Side-chain preferences of a nanobody designed against a DUF3617 family protein

The target is a DUF3617 family protein with the sequence: MQNTVTFRTGLISLLAMAAVGAPYAASQAQDNSLEALNKMTPGSWEIRYRPDGSRQRVCIRDGRDLIQLRHPQGGCSRYIVEDTANRATVHYTCRGHGSGRTQIRLETPQIAQIESQGILDGSPFQFSAEARRLGKC

The starting binder is a nanobody of 119 residues: EVQLLESGGGEVQPGGSLRLSCAASGFSFSDSHLSWYRQAPGKQREWVSVIFDDGGTFYAESVKGRFTISRDNAKNTLYLQMSSLRAEDTAVYYCAKLEYVGNKLEKYWGQGTLVTVKP

The site centres on target strand residues Gln117 to Ile119 and Pro124 to Gln126, with His91 and Gly100 alongside. The nanobody meets this surface with Trp47 of its framework, Val50, Phe52, Asp54 and Phe58 of its CDR2 loop, and Leu98 and Tyr100 of its CDR3 loop. Numbering is sequential along each chain and follows no antibody scheme. All structures and binding effects described here are computed, not measured. Each step mutates the running best, initially the starting design, and is compared with it.

The first step is Phe58Gln, in CDR2, where the phenylalanine rests against target His91, Gly100, Gln117, Gly118 and Ile119. With this mutation introduced, predicted affinity falls, and the starting design stays. The variant has no reliable pose. Glycines leave a strand's backbone exposed, so the target probably offers a flat patch that a phenyl ring covers better than a flexible amide.

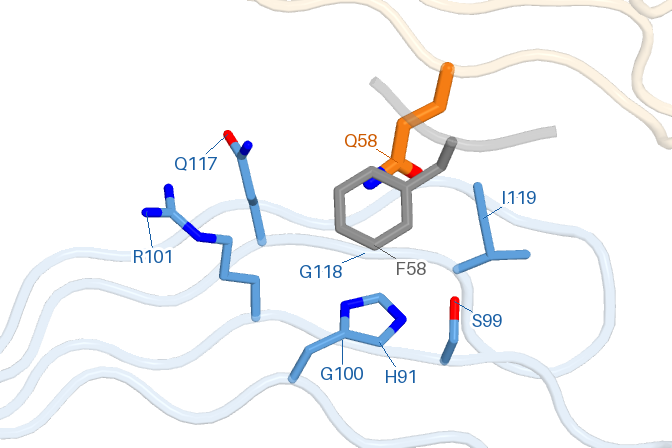
Binder Phe58Gln near target His91, Gly100 and Gly118, with the old side chain gray, the new one orange and target residues blue. Here and below, any dashes link polar atoms that lie close in one sampled model; the discussion ignores those that don't recur across predictions.

Phe52His alters the other CDR2 phenylalanine, which lies against target Gln117, Phe125 and Gln126. The mutation is predicted to be unfavorable for binding and is set aside. The histidine's contacts are uncertain, but its smaller, more polar ring may cover these strand residues less well.

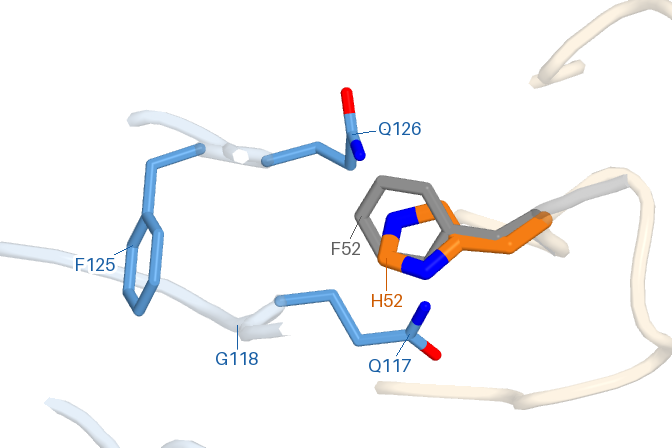
Binder Phe52His, laid onto the earlier pose, beside target Gln117, Phe125 and Gln126.

Phe58Glu puts an acid in place of the ring that spans target His91, Gly100 and Gln117 to Ile119. The computed consequence is that binding worsens, so Phe58 remains. No dependable pose emerges. A carboxylate is costly to remove from water, and this patch presumably offers too little in return.

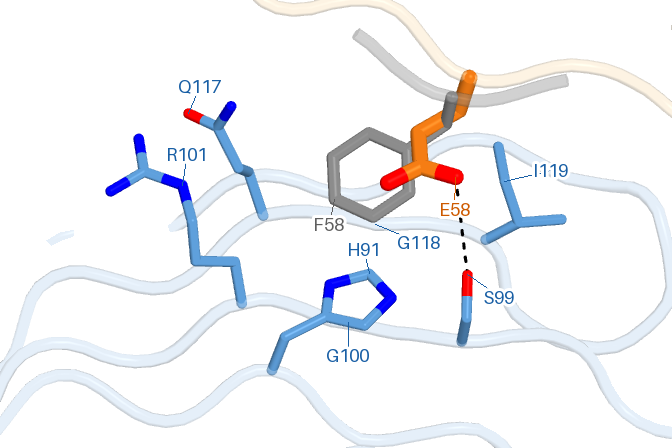
Binder Phe58Glu with target His91, Arg101 and Ile119.

Phe58Tyr adds a hydroxyl to the same ring, over target Gly100 and Gly118. This amounts to a downgrade in predicted binding and is not kept. The variant cannot be placed with confidence, but the result suggests that aromatic character is not enough: the ring's tip may have little room or no partner for a polar group.

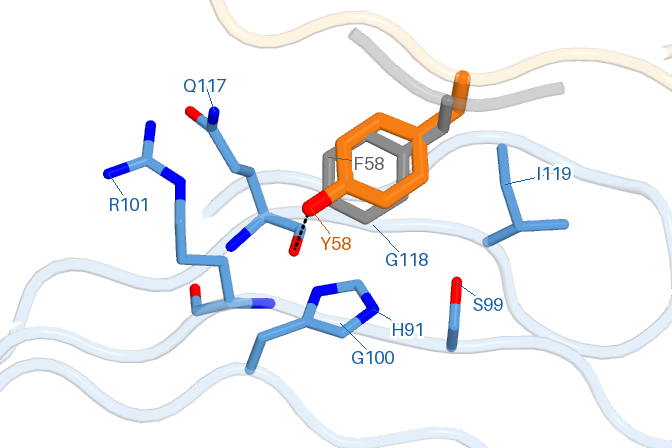
Binder Phe58Tyr with target His91, Gly100 and Gly118.

Phe52Thr exchanges the ring touching target Gln117, Phe125 and Gln126 for a short, branched side chain. By prediction, it leaves the nanobody binding less tightly, and it is dropped. Although the geometry is unresolved, threonine probably cannot reach across the surface that phenylalanine covers.

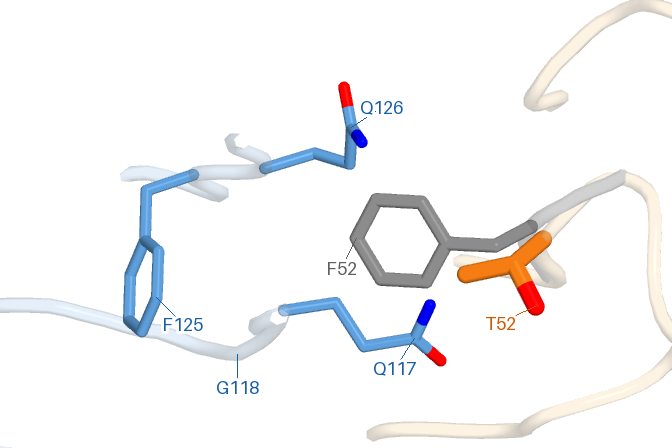
Binder Phe52Thr, overlaid on the earlier pose, near target Gln117, Phe125 and Gln126.

The next variant carries Gly56Ser, at a CDR2 glycine that only grazes target Gln117. The computed verdict is an impaired binder, so glycine stays. With no trustworthy pose, contacts do not explain the loss. The loop may need a backbone conformation that glycine adopts more easily than other residues.

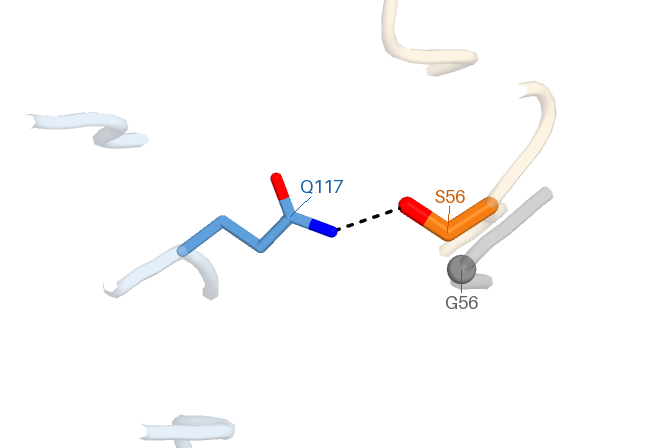
Binder Gly56Ser beside target Gln117.

Gly102Ala adds a methyl group in CDR3, where the glycine brushes target loop residues Pro51 and Asp52. With alanine introduced, predicted affinity rises, and this variant becomes the running best. Ala102 makes only marginal contact with target Asp52, which hardly accounts for the gain. One possibility is that it limits the flexibility of CDR3.

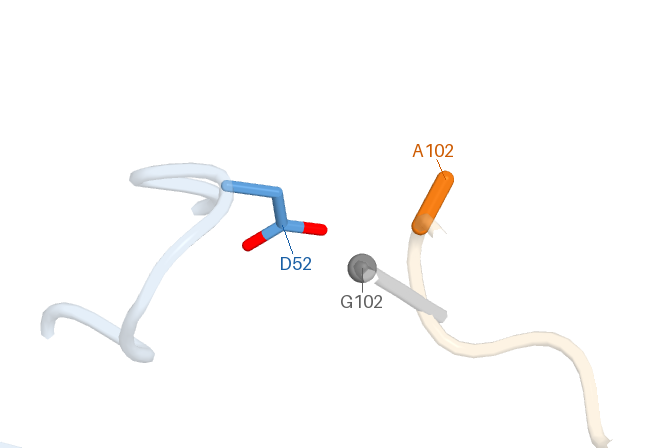
Binder Gly102Ala beside target Asp52.

On this background, Phe58Ser removes the ring from target His91, Gly100 and Gln117 to Ile119. The mutation is strongly unfavorable for predicted binding and is discarded. Its contacts cannot be assigned, but a small polar residue would be expected to leave most of the patch uncovered.

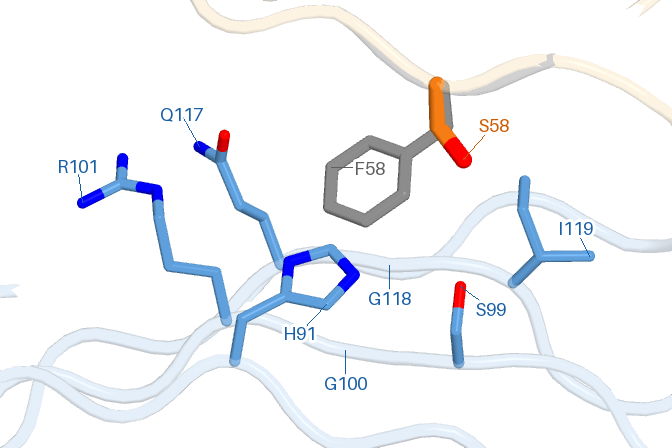
Binder Phe58Ser, laid onto the earlier pose, with target His91, Gly100 and Ile119.

Phe58Ile substitutes an aliphatic side chain for the ring lying on target Gly100, Gly118 and their neighbours. As a consequence, modelled binding worsens greatly, and the running best is unchanged. No pose is secure. Hydrophobicity alone seems insufficient, perhaps because a branched side chain cannot lie flat on the strands.

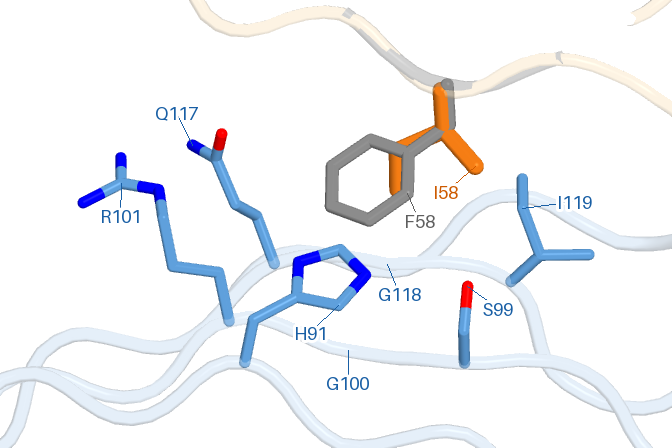
Binder Phe58Ile, overlaid on the earlier pose, with target Gly100, Gly118 and Ile119.

Tyr100Phe removes a hydroxyl from CDR3. In the running best, the tyrosine sits against target Pro124, Phe125 and Gln126 and hydrogen-bonds to the backbone of Pro124 and Phe125. The mutation can be regarded as a large upgrade to predicted binding, and it is carried forward with Ala102. Phe100 keeps the same packing partners without the hydrogen bonds, while binder Val50 loses its packing against target Pro124. Lost contacts do not explain a gain. Possibly those hydrogen bonds do not repay the cost of stripping water from the hydroxyl, or the ring settles better without them.

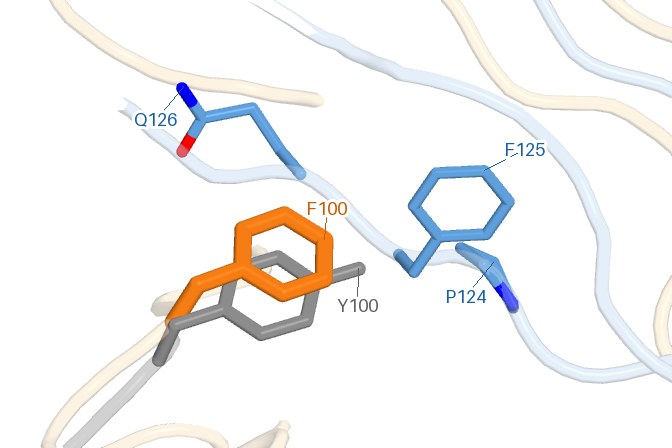
Binder Tyr100Phe against target Pro124, Phe125 and Gln126.

Phe52Gln places an amide where the ring meets target Gln117, Phe125 and Gln126. It is expected to leave the nanobody binding far less tightly and is not retained. The bound arrangement is uncertain, but the chance to hydrogen-bond with the target's glutamines apparently does not replace the packing of a ring.

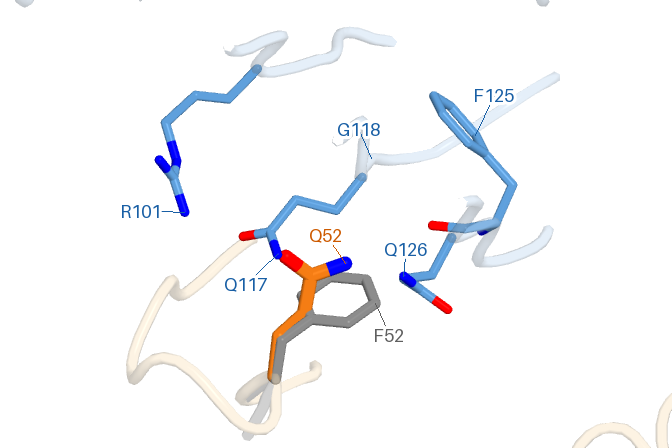
Binder Phe52Gln, laid onto the earlier pose, near target Gln117, Phe125 and Gln126.

The following step combines Phe52Thr, Phe58Asp and Ala102Tyr. The two phenylalanines share target Gln117 and extend to Phe125 and His91 respectively, while Ala102 now rests on target Asp52. The predicted verdict is a severely impaired binder, and none of the mutations is kept. There is no reliable pose, and the loss cannot be apportioned, although Phe52Thr has already fared poorly alone and removing both CDR2 rings is a plausible cause.

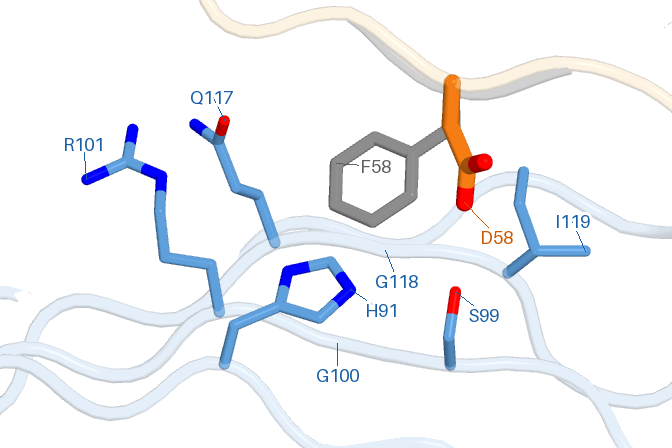
Binder Phe58Asp, with the variant laid onto the earlier pose, near target His91, Arg101 and Gln117.

Gly56Arg, Phe58Tyr and Ala102Leu also come together. Beforehand, Gly56 skims target Arg101 and Gln117, Phe58 covers its usual patch, and Ala102 contacts target Asp52. With these mutations introduced, computed affinity falls sharply, and the running best stands. Arg56 presses against target Arg101 and Gln117, bringing like charges close. Tyr58 retains target Gln117 to Ile119 but loses His91 and Gly100. Leu102 still meets target Asp52, and binder Val50 regains target Pro124. Charge repulsion and poorer seating of the ring may both contribute, but this step does not separate them.

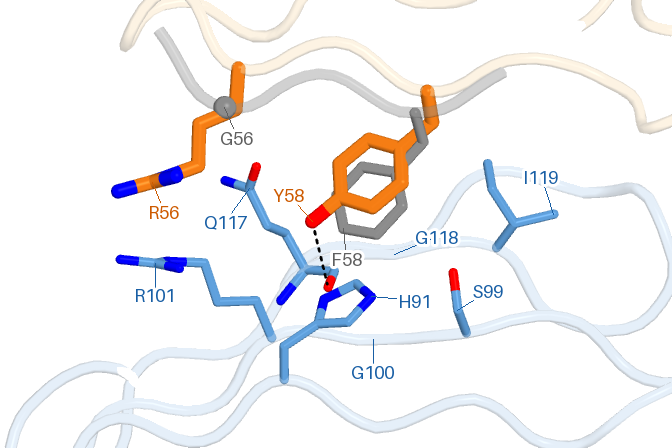
Binder Phe58Tyr and Gly56Arg with target His91, Gly100, Arg101 and Gln117.

Another step joins Val50Pro, Phe58Val and Ala102Gly. Val50, in CDR2, lightly touches target Ile119 and Pro124, Phe58 lies over target Gly100 and Gly118, and Ala102 meets target Asp52. The combination is highly unfavorable for modelled binding and is rejected. Its contacts are undetermined. Proline may distort the binder's backbone, valine lacks a flat face, and glycine reverses an earlier gain, so any of them could contribute.

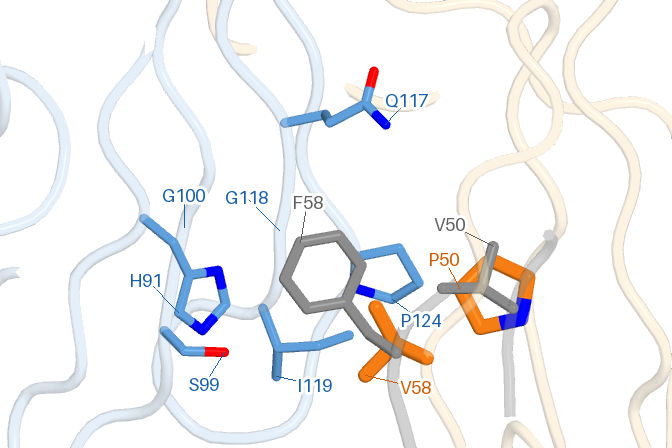
Binder Phe58Val and Val50Pro with target His91, Ile119 and Pro124.

Phe100Leu replaces the CDR3 ring that lies along target Pro124, Phe125 and Gln126. The predicted consequence is much worse binding, so Phe100 stays. Leucine makes only glancing contact with those residues, which suggests that the position needs the reach and breadth of a ring as well as nonpolar character.

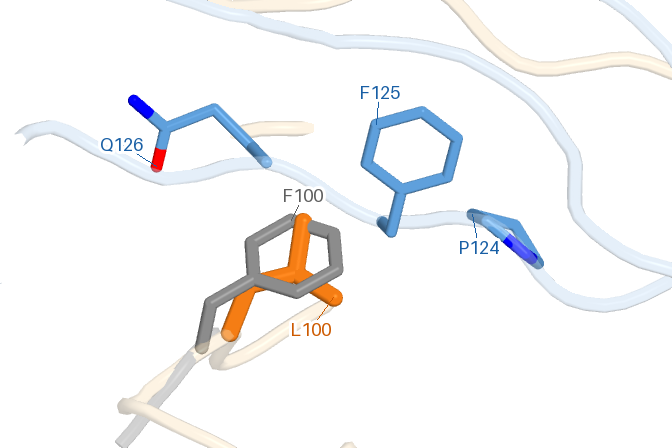
Binder Phe100Leu against target Pro124, Phe125 and Gln126.

Phe29Val, Asp53Ser and Asn103Leu change CDR1, CDR2 and CDR3 respectively. Neither Phe29 nor Asp53 contacts the target consistently, whereas Asn103 hydrogen-bonds to target Ser54 and Arg70. The set counts as an upgrade to predicted binding and becomes the running best. Val29 and Ser53 likewise make no persistent contact, while Leu103 trades the hydrogen bonds for packing against target Tyr49, Arg70 and Phe127. Nearby, binder Val101 gains contact with target Pro51, and Ala102 ceases to pack against target Asp52. Leucine's fit among the aromatic residues is a plausible explanation, but no mutation is tested alone, and the other two could act through loop shape.

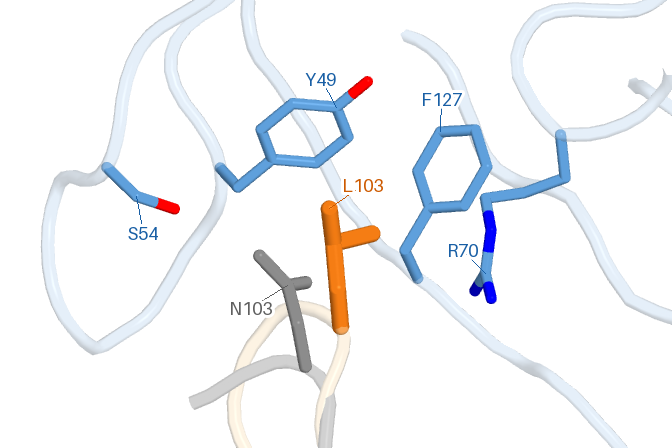
Binder Asn103Leu among target Tyr49, Ser54, Arg70 and Phe127.

Phe52Leu sets a nonpolar, aliphatic residue where the ring contacts target Gln117, Phe125 and Gln126. In the prediction it leaves the nanobody binding much less tightly, and phenylalanine is retained. The pose is unresolved, but together with the histidine, threonine and glutamine variants, this suggests a need for both a broad ring and low polarity.

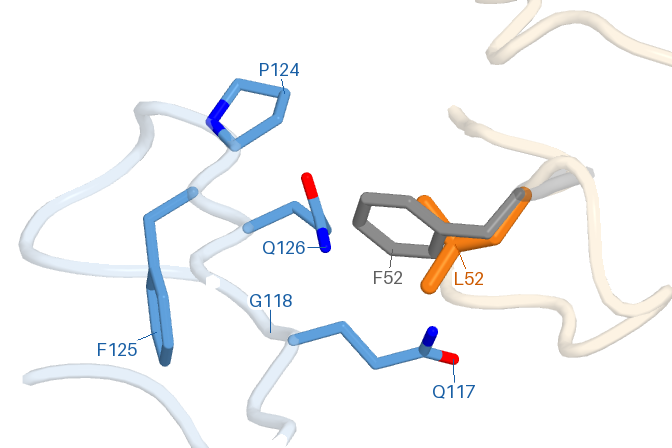
Binder Phe52Leu, overlaid on the earlier pose, near target Gln117, Phe125 and Gln126.

The best design overall carries Phe29Val, Asp53Ser, Tyr100Phe, Gly102Ala and Asn103Leu. It is predicted to bind far better than the start, and its interface is modelled with confidence. Its sequence is: EVQLLESGGGEVQPGGSLRLSCAASGFSVSDSHLSWYRQAPGKQREWVSVIFSDGGTFYAESVKGRFTISRDNAKNTLYLQMSSLRAEDTAVYYCAKLEFVALKLEKYWGQGTLVTVKP

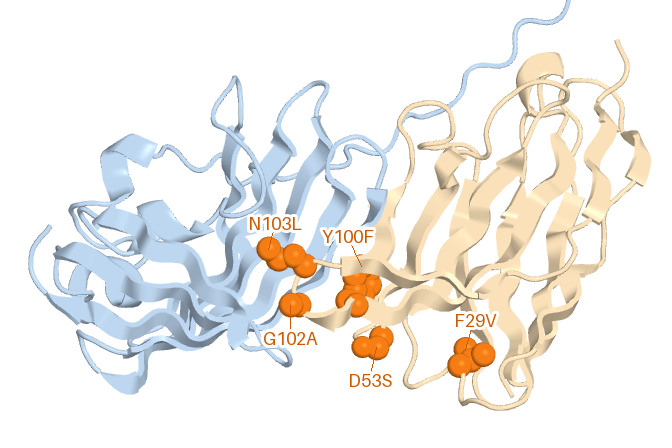
The whole final complex, with the target pale blue, the binder pale orange and side chains that differ from the start as orange spheres.

Against this target, the predictions favor an interface carried by phenylalanines at binder positions 52, 58 and 100. Phe58 covers target His91, Gly100 and Gln117 to Ile119, Phe52 bridges target Gln117, Phe125 and Gln126, and Phe100 lies along target Pro124 to Gln126. Around them, binder Trp47 and Leu98 pack against target Pro124, and binder His33 against target Gln126. Binder Asp54 forms a salt bridge with target Arg101 and a hydrogen bond with Gln117. These supporting positions are never varied, so their preferences remain untested.

Further along CDR3, the predictions favor alanine over glycine at 102, whose backbone hydrogen-bonds to that of target Arg50 in the final model. With less certainty, they favor a nonpolar residue such as leucine at 103, facing target Tyr49 and Phe127. They also favor keeping glycine at 56, where a positive charge would lie close to target Arg101. They disfavor small, polar or aliphatic replacements for the CDR2 rings, leucine at 100, and even an added hydroxyl at 58 or 100.